The target is an ELMO domain-containing protein from Mesangiospermae.

Target sequence: MWQWLCSIAAEVVAGSAAWLGKGLSCVCVQSREGDARPSFDLTPVQEALRALWDAAFPREELCGLVSEQWKAMGWQGKDPSTDFRGGGFISLENLLYFGRNFPRSFQDLLLKQDGDRAMWEYPFAVAGVNITFMLIQMLDLEAVKPQTMLGATFLKFLAENESAFDLLYCITFKLMDHQWLTMRASYMDFNAVMKATRRQLETELLQEGIKRLEDLPSYNLLKRY

Starting binder: MDLPFSPEALQLLAQFYALFRQLRSTDPGDEAARRALREQMRRLMDRFERMYRRRAAEAAARR

Structure prediction before any mutation:
Amino acid sequence: MWQWLCSIAAEVVAGSAAWLGKGLSCVCVQSREGDARPSFDLTPVQEALRALWDAAFPREELCGLVSEQWKAMGWQGKDPSTDFRGGGFISLENLLYFGRNFPRSFQDLLLKQDGDRAMWEYPFAVAGVNITFMLIQMLDLEAVKPQTMLGATFLKFLAENESAFDLLYCITFKLMDHQWLTMRASYMDFNAVMKATRRQLETELLQEGIKRLEDLPSYNLLKRY
Amino acid sequence: MDLPFSPEALQLLAQFYALFRQLRSTDPGDEAARRALREQMRRLMDRFERMYRRRAAEAAARR
């Protein structure tokens, strides 16, 4: 019964975030048993990391997939894969979609990494991973079946846009940045900003008359190009 | 936790997933068939949303 809901939801979201079928409950086992040999090829993760770098810093070559250069994007260390643990590969695909489809909004957020971010700015990439986590939890995507109106409402957006999760991610990232500025937050306030972001997003998603993600008030925070 | 979905609401979700499977198996070039399926999916979710909101309002009024 619920395997239909889980399979369909994971498959549709995975059109934008392929790893959901690999790493989450009902479809998370897609390639678990065929991979006993060492990997000498670039993985989908490694290809996505290289593409993400090129989207963020098109005139700077990445020295290697493990490099101090990643800290310029707000990763905690030299290897972004160590930051995926809870967010998984989907965060990487969310960021790549953002950089490709809303490059001005993406670059506006990324440029904040050059300031004294320890005093008033959040790390860009780490915030992006946390937004993926918050959305997966808010929509209950790890569950076998939707148990909330929010989870069911997400299906409505998938009917209009196969990239609905990625678009929601972009909207949410801009909303989080707006809340950060409005609350005059510092790095100690990150969890409070995330909670305020989630609360505002839940309110907007449940408004009567919202048919598409572009109808959300917070969609206006995204620059069109 | 929110108000549990009624058996009728769960039937609407089941119909939605059946239509979505049809959409996924429809030739990408058959734009008319895909558009018709998306419209039916939209209508089902509109009915689901109205049903849930009505039940939620009734539950709140009984408090």
């Amino acid at each position: 019964m619920w395997q239909w809901l889980c399979s369909i939801a994971a498959e549709v979201v995975a059109g934008s975030a392929a790893w959901l079928g690999k790493g989450l409950s009902c479809v998370c086992v897609q390639s678990r048993e065929g991979d006993a040999r060492p990997s000498f090829d670039l993985t989908p993760v490694q290809e996505a990391l290289r593409a993400l770098w090129d989207a963020a810093f098109p005139r700077e070559e990445l020295c290697g997939l493990v490099s101090e250069q990643w800290k310029a994007m707000g990763w905690q260390g030299k290897d972004p894969s160590t930051d995926f643990r809870g967010g998984g590969f989907i965060s990487l695909e969310n960021l790549l979609y953002f950089g490709r489809n809303f490059p001005r909004s993406f670059q506006d957020l990324l440029l904040k990494q050059d300031g004294d971010r320890a005093m008033w700015e959040y790390p860009f990439a780490v915030a992006g991973v946390n937004i993926t986590f918050m959305l997966i939890q808010m929509l209950d995507l790890e569950a076998v079946k939707p148990q909330t109106m929010l989870g069911a409402t997400f299906l409505k957006f998938l009917a209009e846009n196969e990239s609905a999760f990625d678009l929601l991610y972009c909207i949410t990232f801009k909303l989080m940045d707006h809340q950060w500025l409005t609350m005059r937050a510092s790095y100690m306030d990150f969890n409070a900003v995330m909670k305020a972001t989630r609360r505002q997003l839940e309110t907007e998603l449940l408004q009567e008359g919202i048919k598409r993600l572009e109808d959300l008030p917070s969609y206006n925070l995204l620059k069109r190009y | 936790m929110d108000l549990p979905f009624s058996p009728e609401a769960l039937q609407l979700l089941a119909q939605f997933y059946a239509l979505f499977r049809q959409l996924r198996s429809t030739d990408p070039g058959d734009e008319a068939a895909r558009r018709a399926l998306r419209e039916q999916m939209r209508r089902l979710m509109d009915r689901f949303e109205r049903m849930y909101r009505r039940r939620a309002a009734e539950a709140a009024a009984r408090r």

Nothing here is measured in a lab: every structure and every effect is a computed prediction.

The first candidate puts F5W, L13I, R42E and D46Q into the starting binder, and it underperforms in silico. Neither version has a reliable placement on the target, so contacts cannot explain the drop. The starting binder remains the template.

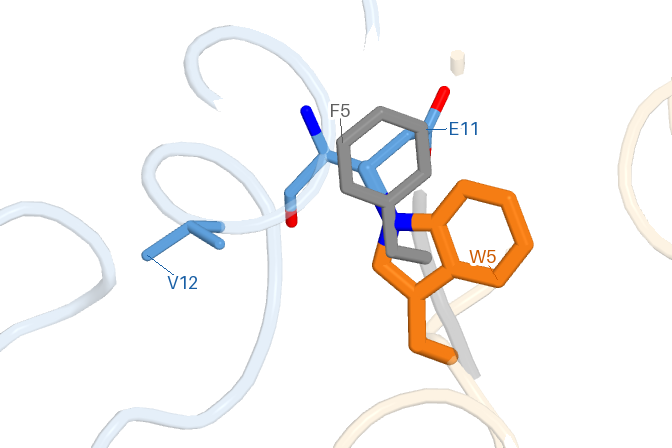
F5W near target E11 and V12, with the old side chain gray, the new one orange and target residues blue. Here and below, any dashes link polar atoms that lie close in one sampled model; the discussion ignores those that don't recur across predictions.

D46Y, in helix 2, makes no real difference to the prediction. Trading an acid for an aromatic ring leaves the binding mode unresolved, and the template stays.

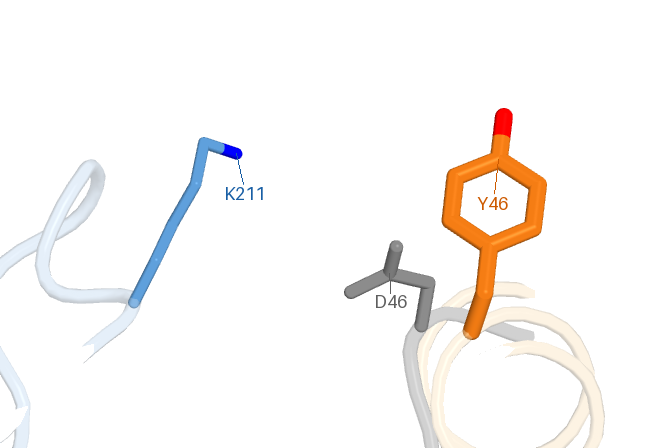
D46Y with target K211.

With R21A, in helix 1, the predicted effect is positive. The binder now settles onto the target, although A21 makes no lasting contact itself. Removing a long, charged side chain may clear an obstacle to docking. This becomes the template.

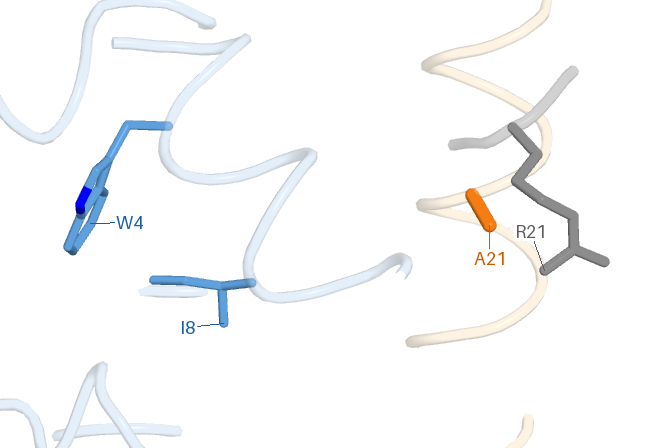
R21A with target W4 and I8.

R34I and R38L together are much less likely to bind, by the model. In the template, these helix 2 arginines form a salt bridge to target E162 and a hydrogen bond to the target's A159 backbone, respectively. Aliphatic side chains can do neither, which may be why the docking becomes uncertain. Both mutations are dropped.

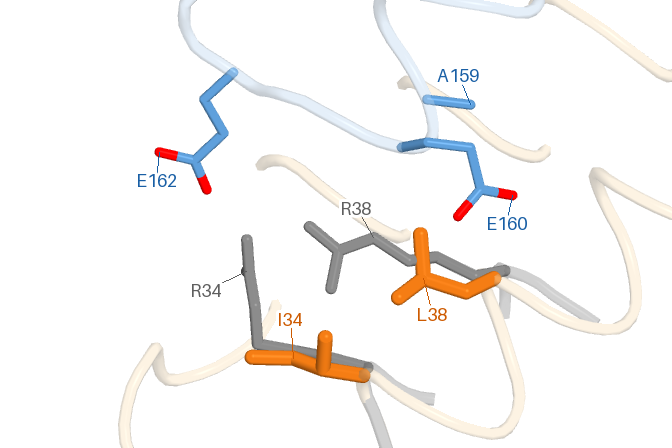
R34I and R38L with target A159, E160 and E162.

F5D with Y17E has a strongly negative predicted effect, and no reliable pose survives. F5, in the binder's N-terminal loop, rests against target Q147 and T148, while Y17 in helix 1 has no stable contact yet. Losing the loop's aromatic packing is a plausible cause, but the two new acids cannot be judged separately.

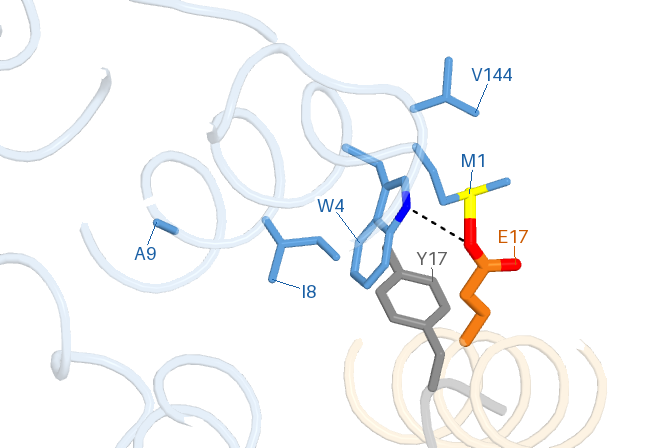
Y17E with target M1, W4, I8, A9 and V144.

The pair F5M and R24G underperforms badly in silico, again without a dependable placement. Methionine keeps position 5 hydrophobic but lacks the flat ring that lay on target Q147 and T148. R24 has no consistent target contact, though glycine there could loosen helix 1. The template is unchanged.

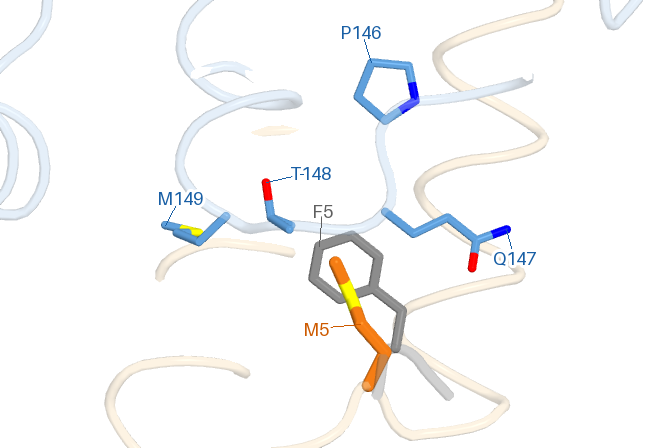
F5M with target P146, Q147, T148 and M149.

Next come R38M, Q40R, R42K and A56V, all in helix 2, and the model finds this candidate more likely to bind. M38 exchanges the backbone hydrogen bond for packing along target A159, E160 and N161. K42 preserves the salt bridge to target E160 and adds packing on A159 and E160. R40 and V56, like their predecessors, hold no steady contact.

Binder L10, L13 and F16 also pick up target K145, P146 and L158, respectively, while binder F20 loses A159 and R53 loses E208. Broader packing could explain the gain, though no single mutation can claim it. All four enter the template.

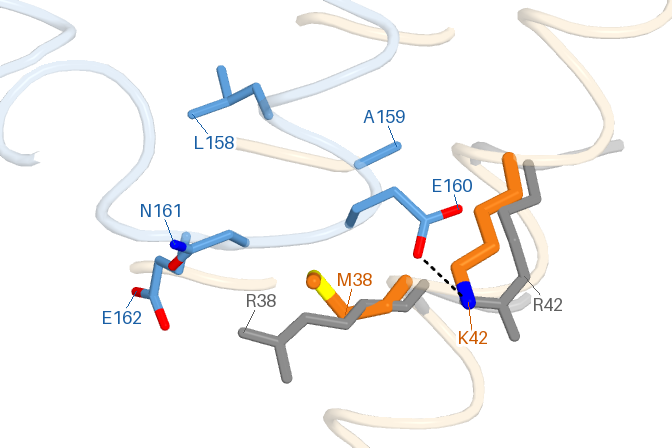
R38M and R42K with target L158 through E162.

For F5K plus M41W, the predicted effect is sharply negative, and the model can no longer place the binder with confidence. F5 had been covering target Q147 through M149, and M41 in helix 2 lay against target A159. Lysine may be a poor substitute for the ring, or tryptophan too bulky for that close approach. Neither is kept.

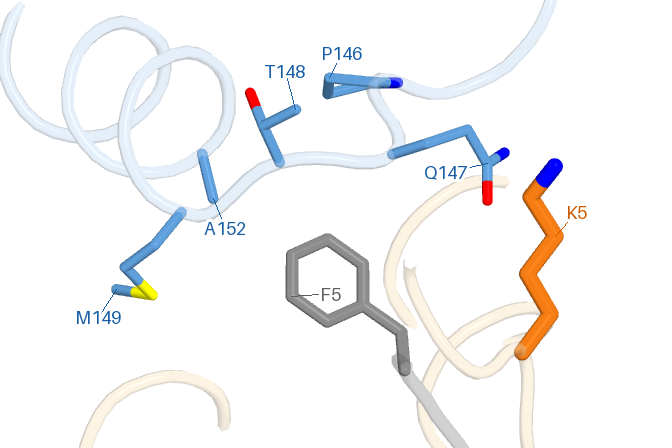
F5K with target P146 through M149 and A152.

Combining F20Y and M45I makes binding far less likely, by the model. In helix 1, Y20 retains the packing on target W19 and L158 and also reaches E162, hydrogen bonding to its backbone. In helix 2, I45 keeps target L155 and K156 but loses A152, and binder L13 comes off target P146. The shorter, β-branched isoleucine is the likelier culprit, though this pair cannot prove it. The template stands.

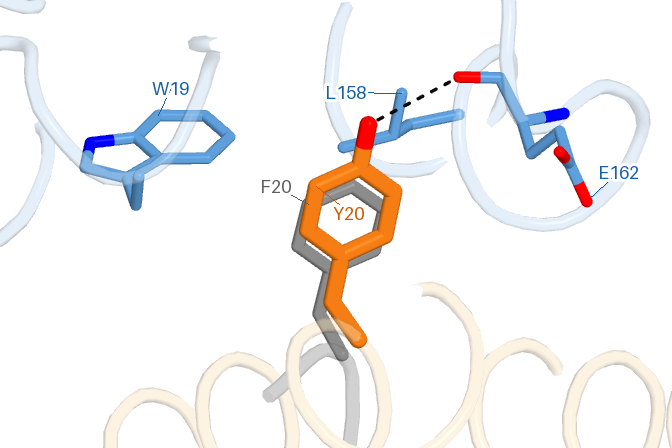
F20Y with target W19, L158 and E162.

Y17L with F20Y comes out about level in silico. By now the template's Y17 lies against target W19, V144, K145, P146 and L155, and leucine retains only W19 and K145. Y20 keeps target L158 and swaps W19 for the target's L20. The ring's wider reach at 17 seems dispensable, but the template does not change.

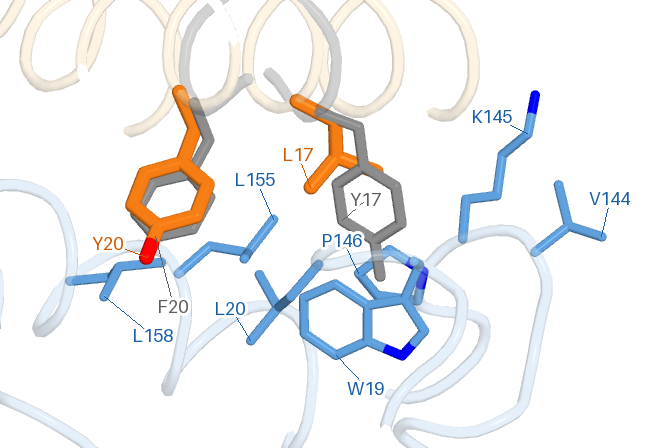
Y17L and F20Y with target W19, L20, V144 through P146, L155 and L158.

A candidate carrying Y17M, R34K, M45Q and E49I falls far behind in silico and has no trustworthy pose. It alters Y17's packing, puts a polar group where M45 meets target A152, L155 and K156, shortens the partner of target E162, and removes the salt bridge from binder E49 to target K156. Any of these could contribute, and all are discarded.

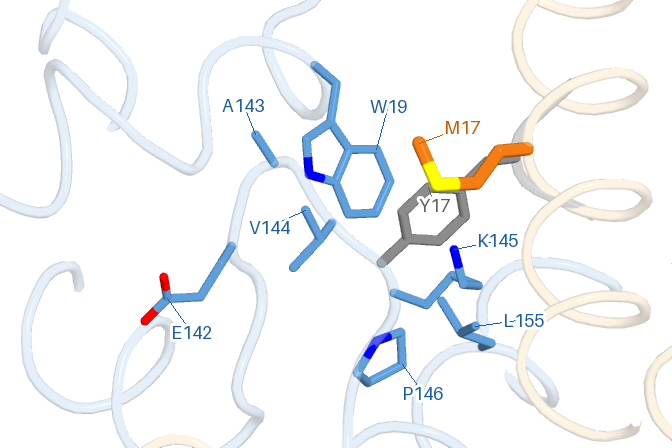
Y17M with target W19, E142 through P146, and L155.

The predicted effect of D2E, L10D and A14D is positive. In helix 1, L10 had packed on target K145 and A14 only grazed it; now both aspartates form salt bridges with that lysine. In the loop, E2 gains a hydrogen bond to the target's M149 backbone, where D2 held nothing.

Binder E49 and R53 gain packing on target M149 and E208, while L13, F16 and R24 lose contacts with target P146, L158 and G21, respectively. The new polar pairings plausibly outweigh those losses, and the trio joins the template.

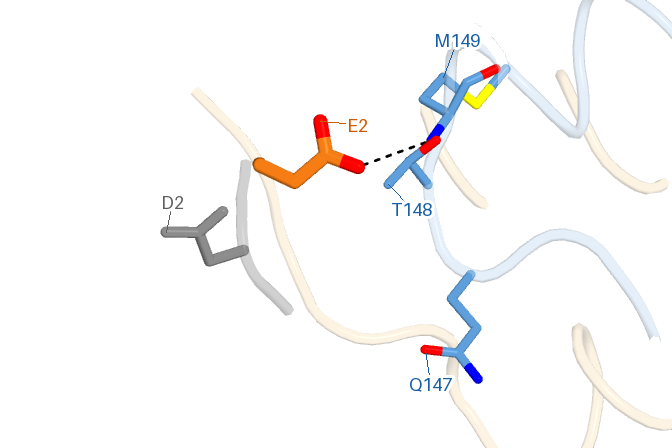
D2E with target Q147, T148 and M149.

F20Y, this time with A32E, outperforms the template in silico. Y20 keeps target L158 but loses W19, position 32 in helix 2 has no steady contact either way, and binder E2 adds packing on target T148. These small shifts do not clearly explain the gain. Both mutations carry forward.

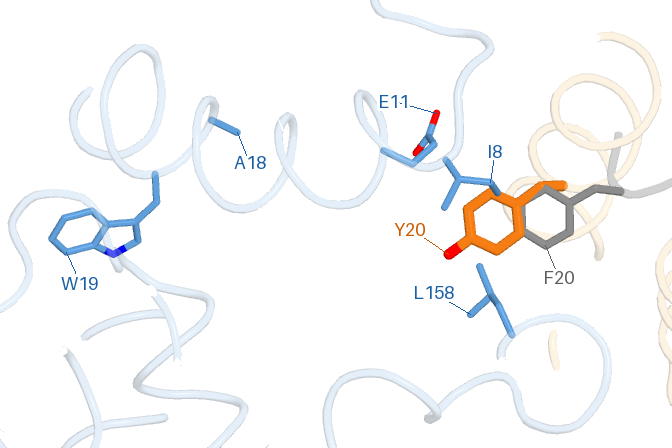
F20Y with target I8, E11, A18, W19 and L158.

S6D alone has a large negative predicted effect. Neither side chain holds onto the target, yet the pose shifts. Binder M1 and L3 form backbone hydrogen bonds with target M149 and Q147, while F5 loses Q147 and T148, and E2 loses T148. The aspartate may reshape the loop, and the new bonds apparently fail to compensate for dislodging F5. Serine stays.

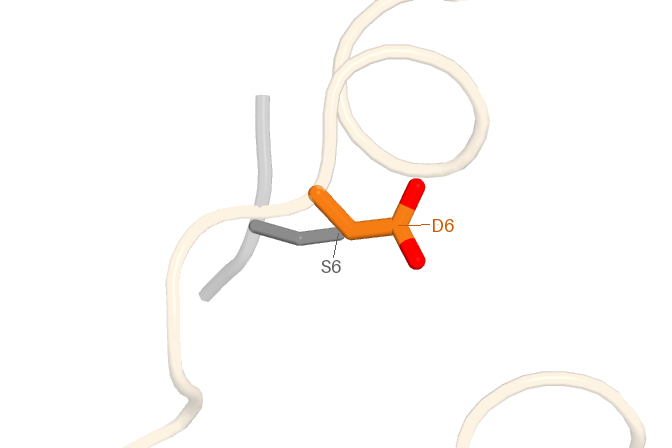
S6D, with no target residue close enough to draw.

With L13I and Y17L, the binder is more likely to bind, by the model. L13 only brushed target K145, P146 and L155, whereas I13 packs against all three. L17 gives up tyrosine's hydrogen bond to the target's V144 backbone and its packing on V144, P146 and L155, sitting on W19 and K145 instead. The two helix 1 neighbours may share this surface better, so both are kept.

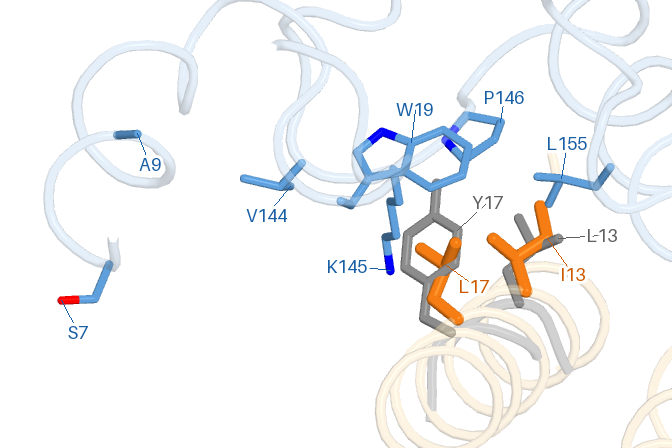
L13I and Y17L with target S7, A9, W19, V144 through P146, and L155.

That candidate is the best overall, far ahead of the start in silico and with a confidently predicted interface.

Final binder: MELPFSPEADQLIDQFLALYAQLRSTDPGDEEARRALMERMKRLMDRFERMYRRRVAEAAARR

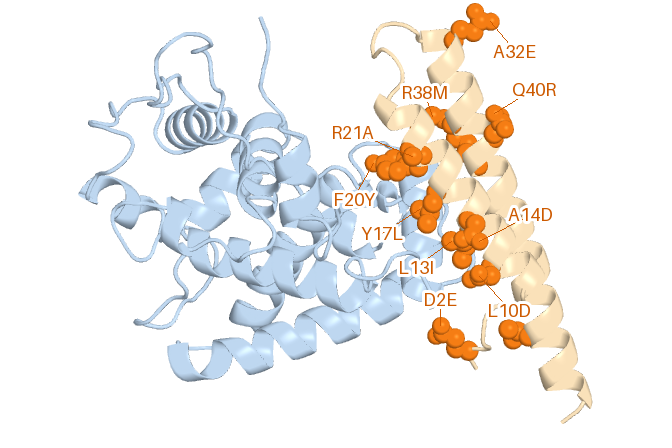
The final complex, with the target pale blue, the binder pale orange and side chains that differ from the start as orange spheres.

The predictions favor hydrophobic side chains along the target helix from M149 to E160, supplied by binder I13, F16, M38, M41, M45, F48 and Y52. Binder L17 and Y20 cover target W19, and in the final model Y20 also hydrogen bonds to the target's L20 backbone. In the binder's loop, the preferred arrangement has F5 on target Q147 and T148, with E2 reaching M149.

Around that core, the model favors complementary charges: acids at binder 10 and 14 for target K145 and at 49 for K156, and basic residues at 34, 42 and 53 for target E162, E160 and E208. Small alanine is preferred to arginine at binder 21.

The clearest thing to avoid is aspartate at binder 6. Every candidate replacing F5, R34, M41 or M45 also does worse in silico, but always alongside other mutations, so those warnings are less certain.